A nanobody against a bacterial nuclear transport factor 2 family protein

The starting design was a nanobody that lay across a helix, several strands and a loop of its target, a bacterial nuclear transport factor 2 family protein.

Target: MTELAEVPAAVAIAVTRLYARQSRLIDEGDAPGWAATFTADGVFDSPSYPEPAVGTAALVRFAEDFRASCARTATRLRHVVTTVDVLPAPAAAGDPDRVVAHAYLQIVATPAGEESRLVRLTTLTDELVRDDAAPHGWRVARRRVRRDDQNHLTENPTQQGASA

Starting nanobody: QVQLQESGGGLVQPGGSLRLSCAASGSSVSGATVGWYRQAPGKQREPVAISNRKGIATYAEPVKGRFTISRDNAQNKVYLQMNSLKPEDTAVYYCWLWILEELSDSWGQGTQVTVSS

Predicted complex (target, then binder):
């Protein structure tokens, strides 16, 4: 059990507001805006892609590909981020400019003419850094996504053998 | 892992017909969005026919009334019936499948269709 030291309540609220903004940006097709919620060298590591997206240009391309897929399928997707738990960064103990956040990310899909469905439940583990130029003062430096439906039979062997 | 294998391409005279077939494995075509794209030499890949998960089809304007997409859930196959073929239909045709739960698409290797007199 990791010690659950607290961040100031204002920091927890700011990260929660960042996630709300971030979800709207990608869901509404603002790829540059979504990429800007990450640091310039930010990393988005999702099992839906063979390689992580690293840096602004790659993050923009990721969000553009996401929008193109929705257009091809006439499907509205919503990122629903909940259960946000913001903690001090372990590797930067005492640094008020870095935090780690854990959250649930649900993807809800509504194909045209069909009912809304929960299609994916994932967990996010985010490293965030303070940036006064950001709308809520924080940007994601690294996001790691893990899917609940891939943890036992389809998990990438390299990821299973990484760090112990 | 989803794999798509197209067949049924070939050489045909203008006005002729072809039926493309796409065999899917690793995922069901039932309840999936499926489609056919094509790419002519020197051009970008473009949608031709897309069938949503309820079986409602949408067609590109140049092919409306001439092409019909269908699927056979029991055999896990997708078809494209192409009638009244024109030289401008000449392209490599790709089977495409979108898996909503994976939020990802899969592509076949393509099959050449050539329409010439």
């Amino acid at each position: 059990m990791t010690e659950l030291a607290e961040v100031p309540a204002a920091v927890a609220i700011a990260v929660t507001r960042l996630y709300a903004r971030q979800s709207r940006l990608i869901d509404e097709g603002d790829a540059p805006g979504w990429a800007a919620t990450f640091t310039a060298d930010g990393v988005f590591d999702s099992p839906s892609y063979p390689e992580p997206a690293v840096g602004t240009a790659a993050l923009v391309r990721f969000a553009e590909d996401f929008r193109a897929s929705c257009a091809r399928t006439a499907t509205r997707l919503r990122h629903v981020v909940t259960t946000v738990d913001v903690l001090p960064a372990p590797a930067a103990a005492g640094d008020p400019d870095r935090v780690v956040a854990h959250a649930y990310l649900q993807i809800v899909a509504t194909p045209a003419g069909e009912e809304s469905r929960l299609v994916r439940l994932t967990t996010l583990t985010d490293e965030l850094v303070r940036d006064d130029a950001a709308p809520h003062g924080w940007r994601v430096a690294r996001r790691r996504v893990r899917r609940d439906d891939q943890n036992h039979l389809t998990e990438n062997p390299t990821q299973q053998g990484a760090s112990a | 892992q989803v794999q798509l294998q197209e067949s049924g391409g070939g050489l045909v005279q203008p006005g002729g017909s072809l039926r493309l077939s796409c065999a899917a494995s690793g995922s069901s075509v039932s309840g999936a969005t499926v489609g056919w794209y094509r790419q002519a030499p020197g051009k970008q890949r473009e949608p031709v026919a897309i069938s949503n998960r309820k079986g409602i089809a949408t067609y590109a304007e140049p092919v409306k009334g001439r092409f019909t997409i269908s699927r056979d859930n029991a055999q896990n196959k997708v078809y494209l019936q192409m009638n009244s073929l024109k030289p401008e239909d000449t392209a490599v045709y790709y089977c495409w499948l979108w898996i909503l739960e994976e939020l990802s698409d899969s592509w076949g290797q393509g099959t050449q269709v050539t329409v010439s007199s």

All structures and effects on binding described here came from computational prediction, and none was measured. Residues are numbered sequentially along each chain, not by an antibody scheme.

CDR3 supplied most of the interface. At the target's helix, the binder's W96 and framework Y37 rested against R72, W96 and W98 covered T73, and D105 formed a salt bridge with R72. On the strands, the binder's L100 met A109, P111 and V119, and L103 met L77, V119 and R120. Its E101 paired with the target's R117, while E102 paired with R147 and hydrogen-bonded through its backbone to R120. From CDR2, R53 and K54 reached the target's loop at G113 and E114.

Each candidate was compared with the reference, the best design up to that point. Substitutions always refer to the binder.

The first candidate carried I50V, W96F and L100Y, and its predicted binding was much weaker. Phenylalanine offered less surface than tryptophan to the target's R72 and T73, tyrosine put a bulky polar ring where leucine had fitted, and I50 had only grazed R72. The model could not place this candidate reliably, so these explanations are inferences from the old contacts.

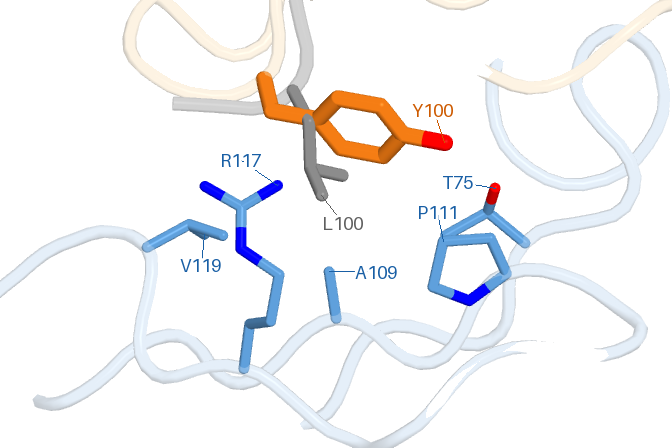
L100Y near the target's A109, P111 and V119, with the old side chain gray, the new one orange and target residues blue. In every panel, a dashed line is a polar contact in that particular model; a bond that most other predictions lack is treated as absent in the text.

With I50A, W96R and E101S, the nanobody was far less likely to bind, by the model, and its pose was uncertain. Arginine brought positive charge to a position facing the target's R72, and serine could not replace the salt bridge to R117.

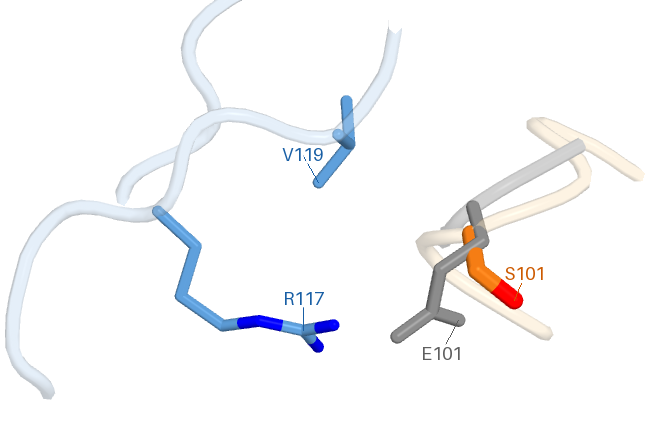
E101S with the target's R117 and V119.

R53N with L103I gave weaker predicted binding and no dependable pose. Asparagine lacked the charge that had paired with the target's E114. Isoleucine, branching closer to the backbone than leucine, may have fitted less well against L77 and V119.

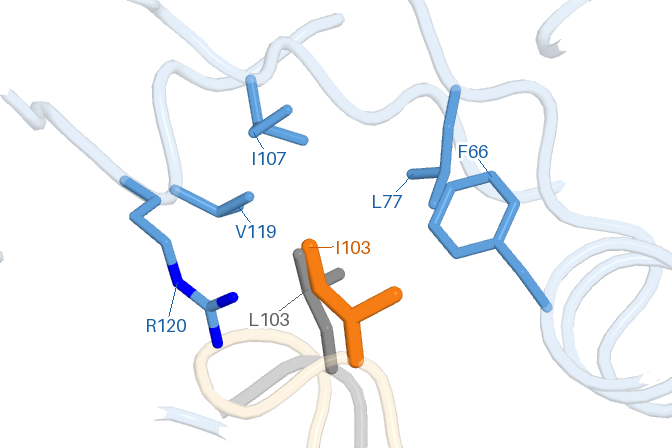
L103I among the target's L77, I107, V119 and R120.

Predicted binding fell sharply with L100W, E101N and E102D. No reliable complex emerged, but tryptophan may have been too large for the patch around the target's P111. Asparagine removed the charge facing R117, and aspartate shortened the reach toward R147.

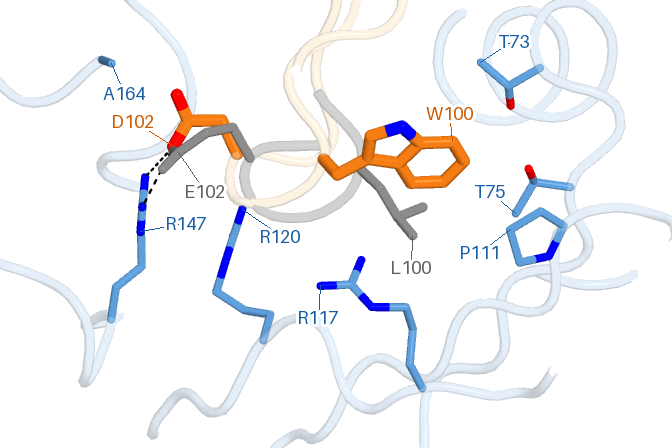
L100W and E102D with the target's P111, R117, R120 and R147.

The combination of W98Q, L100S and E101G was much less likely to bind, by the model, and had no settled position. It took away the ring on the target's T73, the hydrophobic contact with V119 and the acid beside R117 all at once.

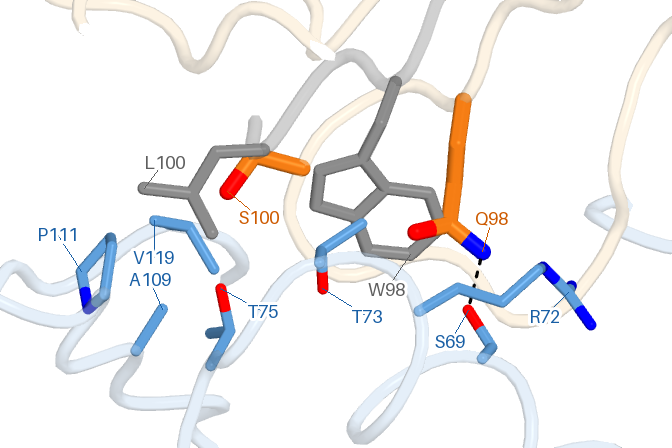
L100S and W98Q near the target's T73, A109, P111 and V119.

T33S, W98Y and L100F together weakened predicted binding. T33, in CDR1, had made no consistent contact. The other substitutions kept large side chains facing the target's T73 and P111, yet the pose became uncertain, suggesting that shape mattered as well as bulk.

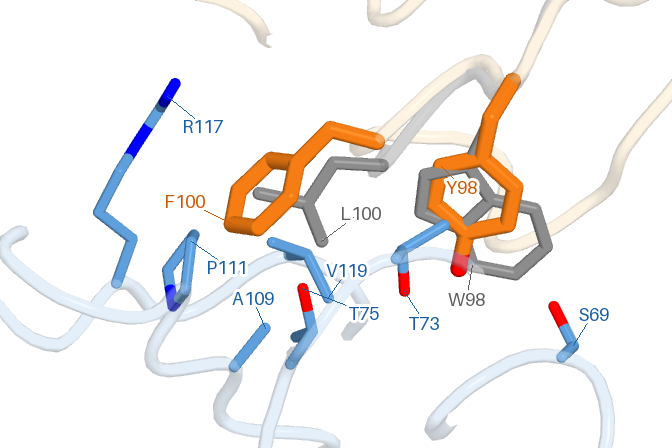
L100F and W98Y near the target's T73, A109, P111 and V119.

For W98Y, E101L and L103T, predicted binding was far weaker, again without a trustworthy pose. Leucine could not pair with the target's R117, threonine offered little hydrophobic surface to L77 and V119, and the ring over T73 was smaller.

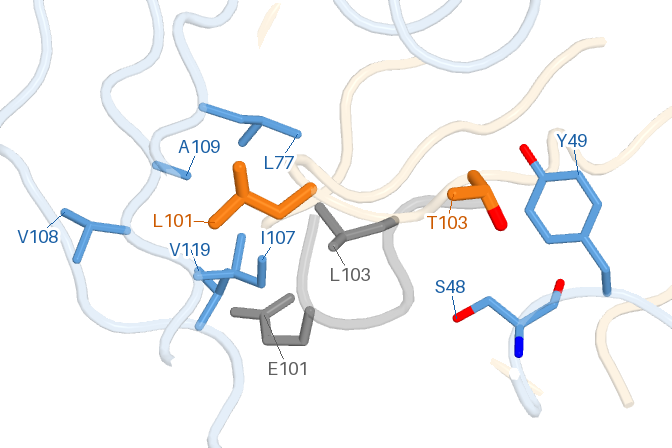
L103T and E101L, laid onto the reference pose, with the target's L77, I107, A109 and V119.

S30K with E102R left predicted binding about the same. Position 30 of CDR1 made no lasting contact before or after. R102 kept the backbone hydrogen bond to the target's R120, while losing both the salt bridge to R147 and an unfavorable proximity to D149. Those effects may have cancelled, and the starting design remained the reference.

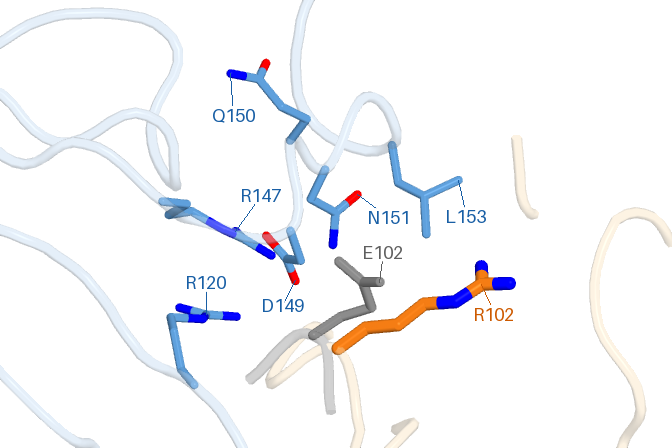
E102R with the target's R120, R147 and D149.

A candidate with K54G, L100F and E102D was predicted to bind much more weakly and could not be positioned with confidence. K54 had lain against the target's E114 and hydrogen-bonded to the backbone of G113, and glycine left no side chain there. The ring at 100 and the shorter acid at 102 may have added to the loss.

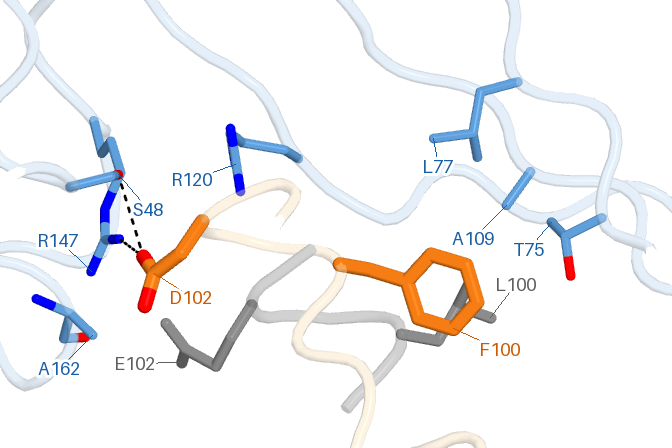
L100F and E102D with the target's L77, A109, R120 and R147.

W98N, E101Q and D105F made binding far less likely, by the model. The pose was unreliable, but the acids that had paired with the target's R117 and R72 were both gone, as was the tryptophan on T73.

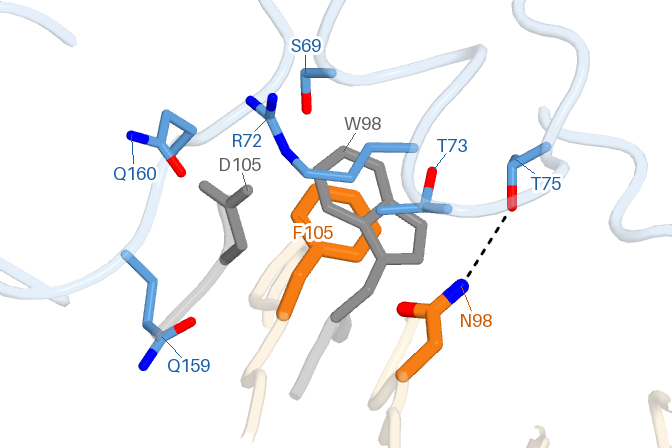
D105F and W98N near the target's S69, R72 and T73.

Much weaker predicted binding followed T33I, R53M and D105K, with no convincing placement. Position 33 had lain outside the stable interface. Methionine gave up the salt bridge to the target's E114, and lysine would have turned attraction to R72 into repulsion.

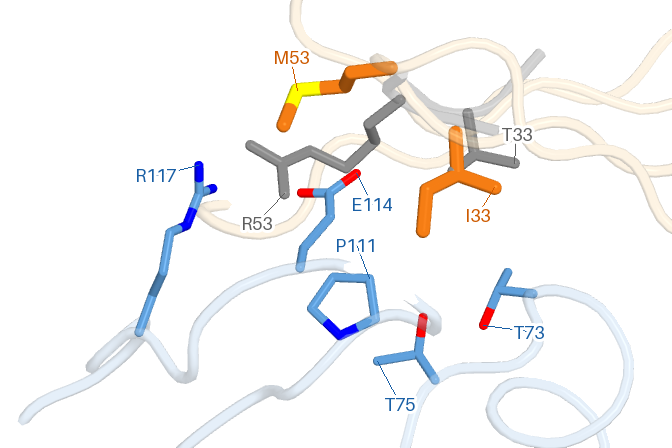
R53M and T33I with the target's T73, P111, E114 and R117.

The pair W98I and E102D also lowered predicted binding greatly and left the pose in doubt. Isoleucine lacked the broad face that tryptophan had laid on the target's T73. Since the bridge to R147 had already appeared dispensable, the lost ring was a plausible cause, although aspartate could have disturbed the loop.

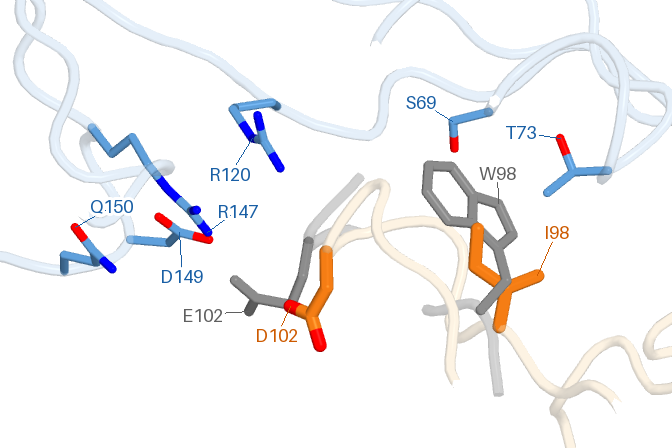
E102D and W98I with the target's T73, R120, R147 and D149.

E102A with L103M made no appreciable difference to predicted binding, and the reference stayed. Alanine lost the bridge to the target's R147 but kept the backbone bond to R120. The flexible methionine still met V119 and R120 and touched I107 instead of L77, apparently filling much the same role as leucine.

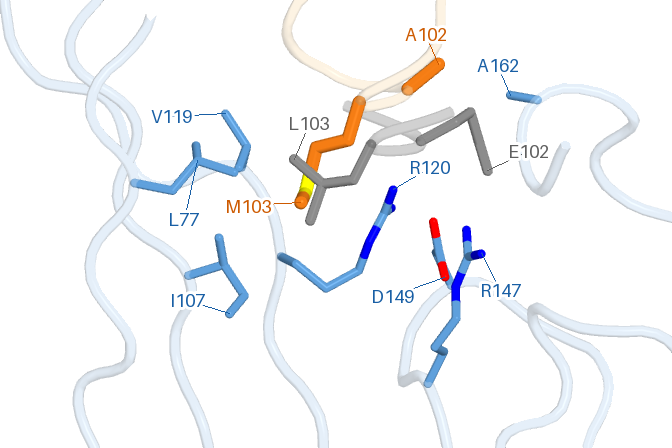
L103M and E102A with the target's L77, I107, V119, R120 and R147.

When L100S was combined with L103I, predicted binding was far weaker. Both leucines had contacted the target's V119, so shrinking one and reshaping the other probably undermined that hydrophobic patch, though no firm pose was available to confirm it.

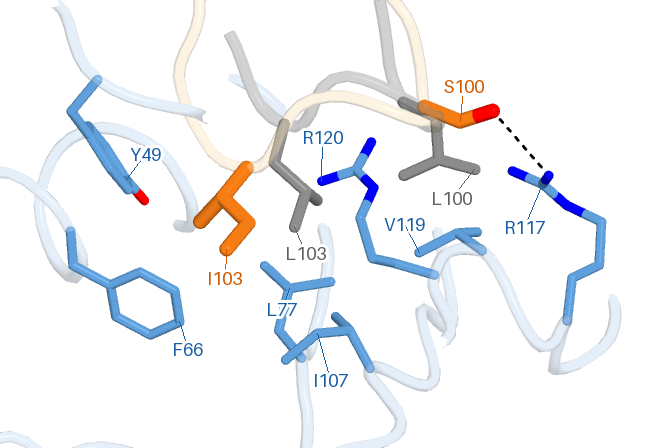
L103I and L100S with the target's L77, I107, R117 and V119.

R53M with E101D was less likely to bind, by the model, and its placement was doubtful. Methionine could not pair with the target's E114, and aspartate, although still negative, may have been too short to reach R117 well.

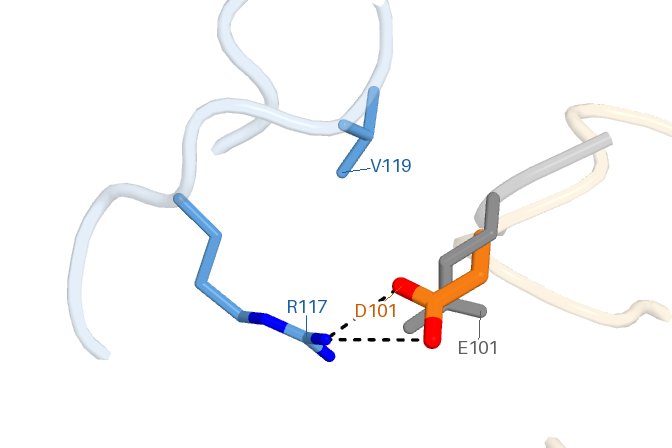
E101D with the target's R117 and V119.

K54R with D105E gave much stronger predicted binding. Both kept their charge on a longer side chain. E105 retained the salt bridge to the target's R72 and added a hydrogen bond to S69, whereas R54 lost the bond to G113 and only brushed the loop. The contacts pointed to D105E as the likelier source of the gain, but neither substitution was tested alone. This candidate became the reference, carrying both forward.

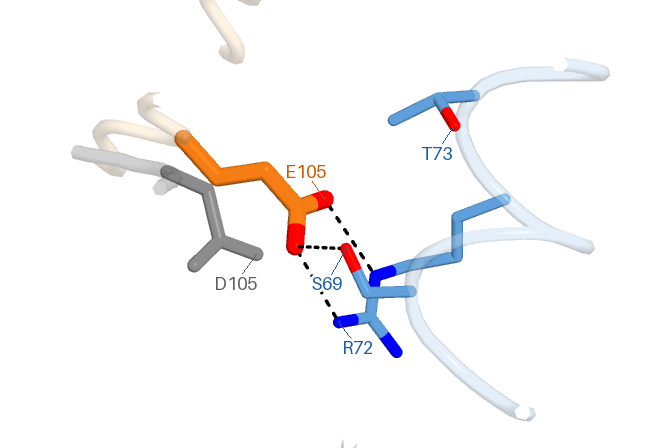
D105E with the target's S69, R72 and T73.

Adding T33S, A57I and E102R to that reference strengthened predicted binding further, and all were kept. Neither position 33 nor CDR2 position 57 contacted the target consistently, before or after. In this reference E102 had held only its backbone bond to the target's R120, which arginine preserved. Elsewhere, the binder's R54 settled against E114. The contacts did not clearly explain the gain, particularly as E102R had been part of a neutral candidate earlier.

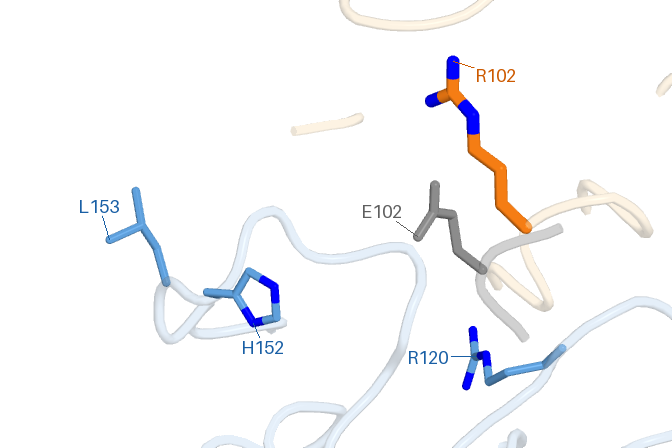
E102R with the target's R120, H152 and L153.

The best design overall thus carried T33S, K54R, A57I, E102R and D105E. Its predicted binding was much stronger than at the start, with moderate confidence in the modelled interface.

Final nanobody: QVQLQESGGGLVQPGGSLRLSCAASGSSVSGASVGWYRQAPGKQREPVAISNRRGIITYAEPVKGRFTISRDNAQNKVYLQMNSLKPEDTAVYYCWLWILERLSESWGQGTQVTVSS

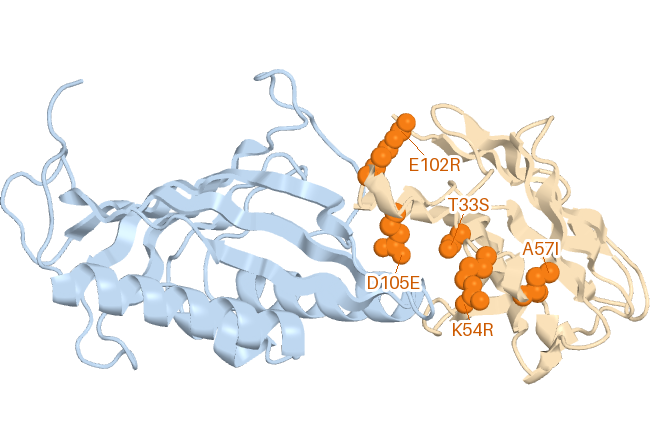
The final complex, with the target pale blue, the binder pale orange and the side chains that differ from the start as orange spheres.

Because substitutions always came in groups, the preferences at single positions remain inferences. At the target's helix, the predictions favored tryptophans at binder positions 96 and 98 over R72 and T73, with framework Y37 and W107 also against R72, and a glutamate at 105 long enough to reach both R72 and S69. On the strands around V119, they favored leucine at 100 and leucine or methionine at 103, with glutamate at 101 facing R117. At the target's E114 loop, they favored arginine at 53 and a long basic side chain at 54. Position 102 held the target's R120 through its backbone and accepted glutamate, alanine or arginine.

The predictions argued against replacing either tryptophan, placing aromatic rings or serine at 100, using isoleucine or threonine at 103, and removing the charges at 53, 101 or 105. Aspartate at 101 or 102 likewise appeared only in candidates with weaker predicted binding.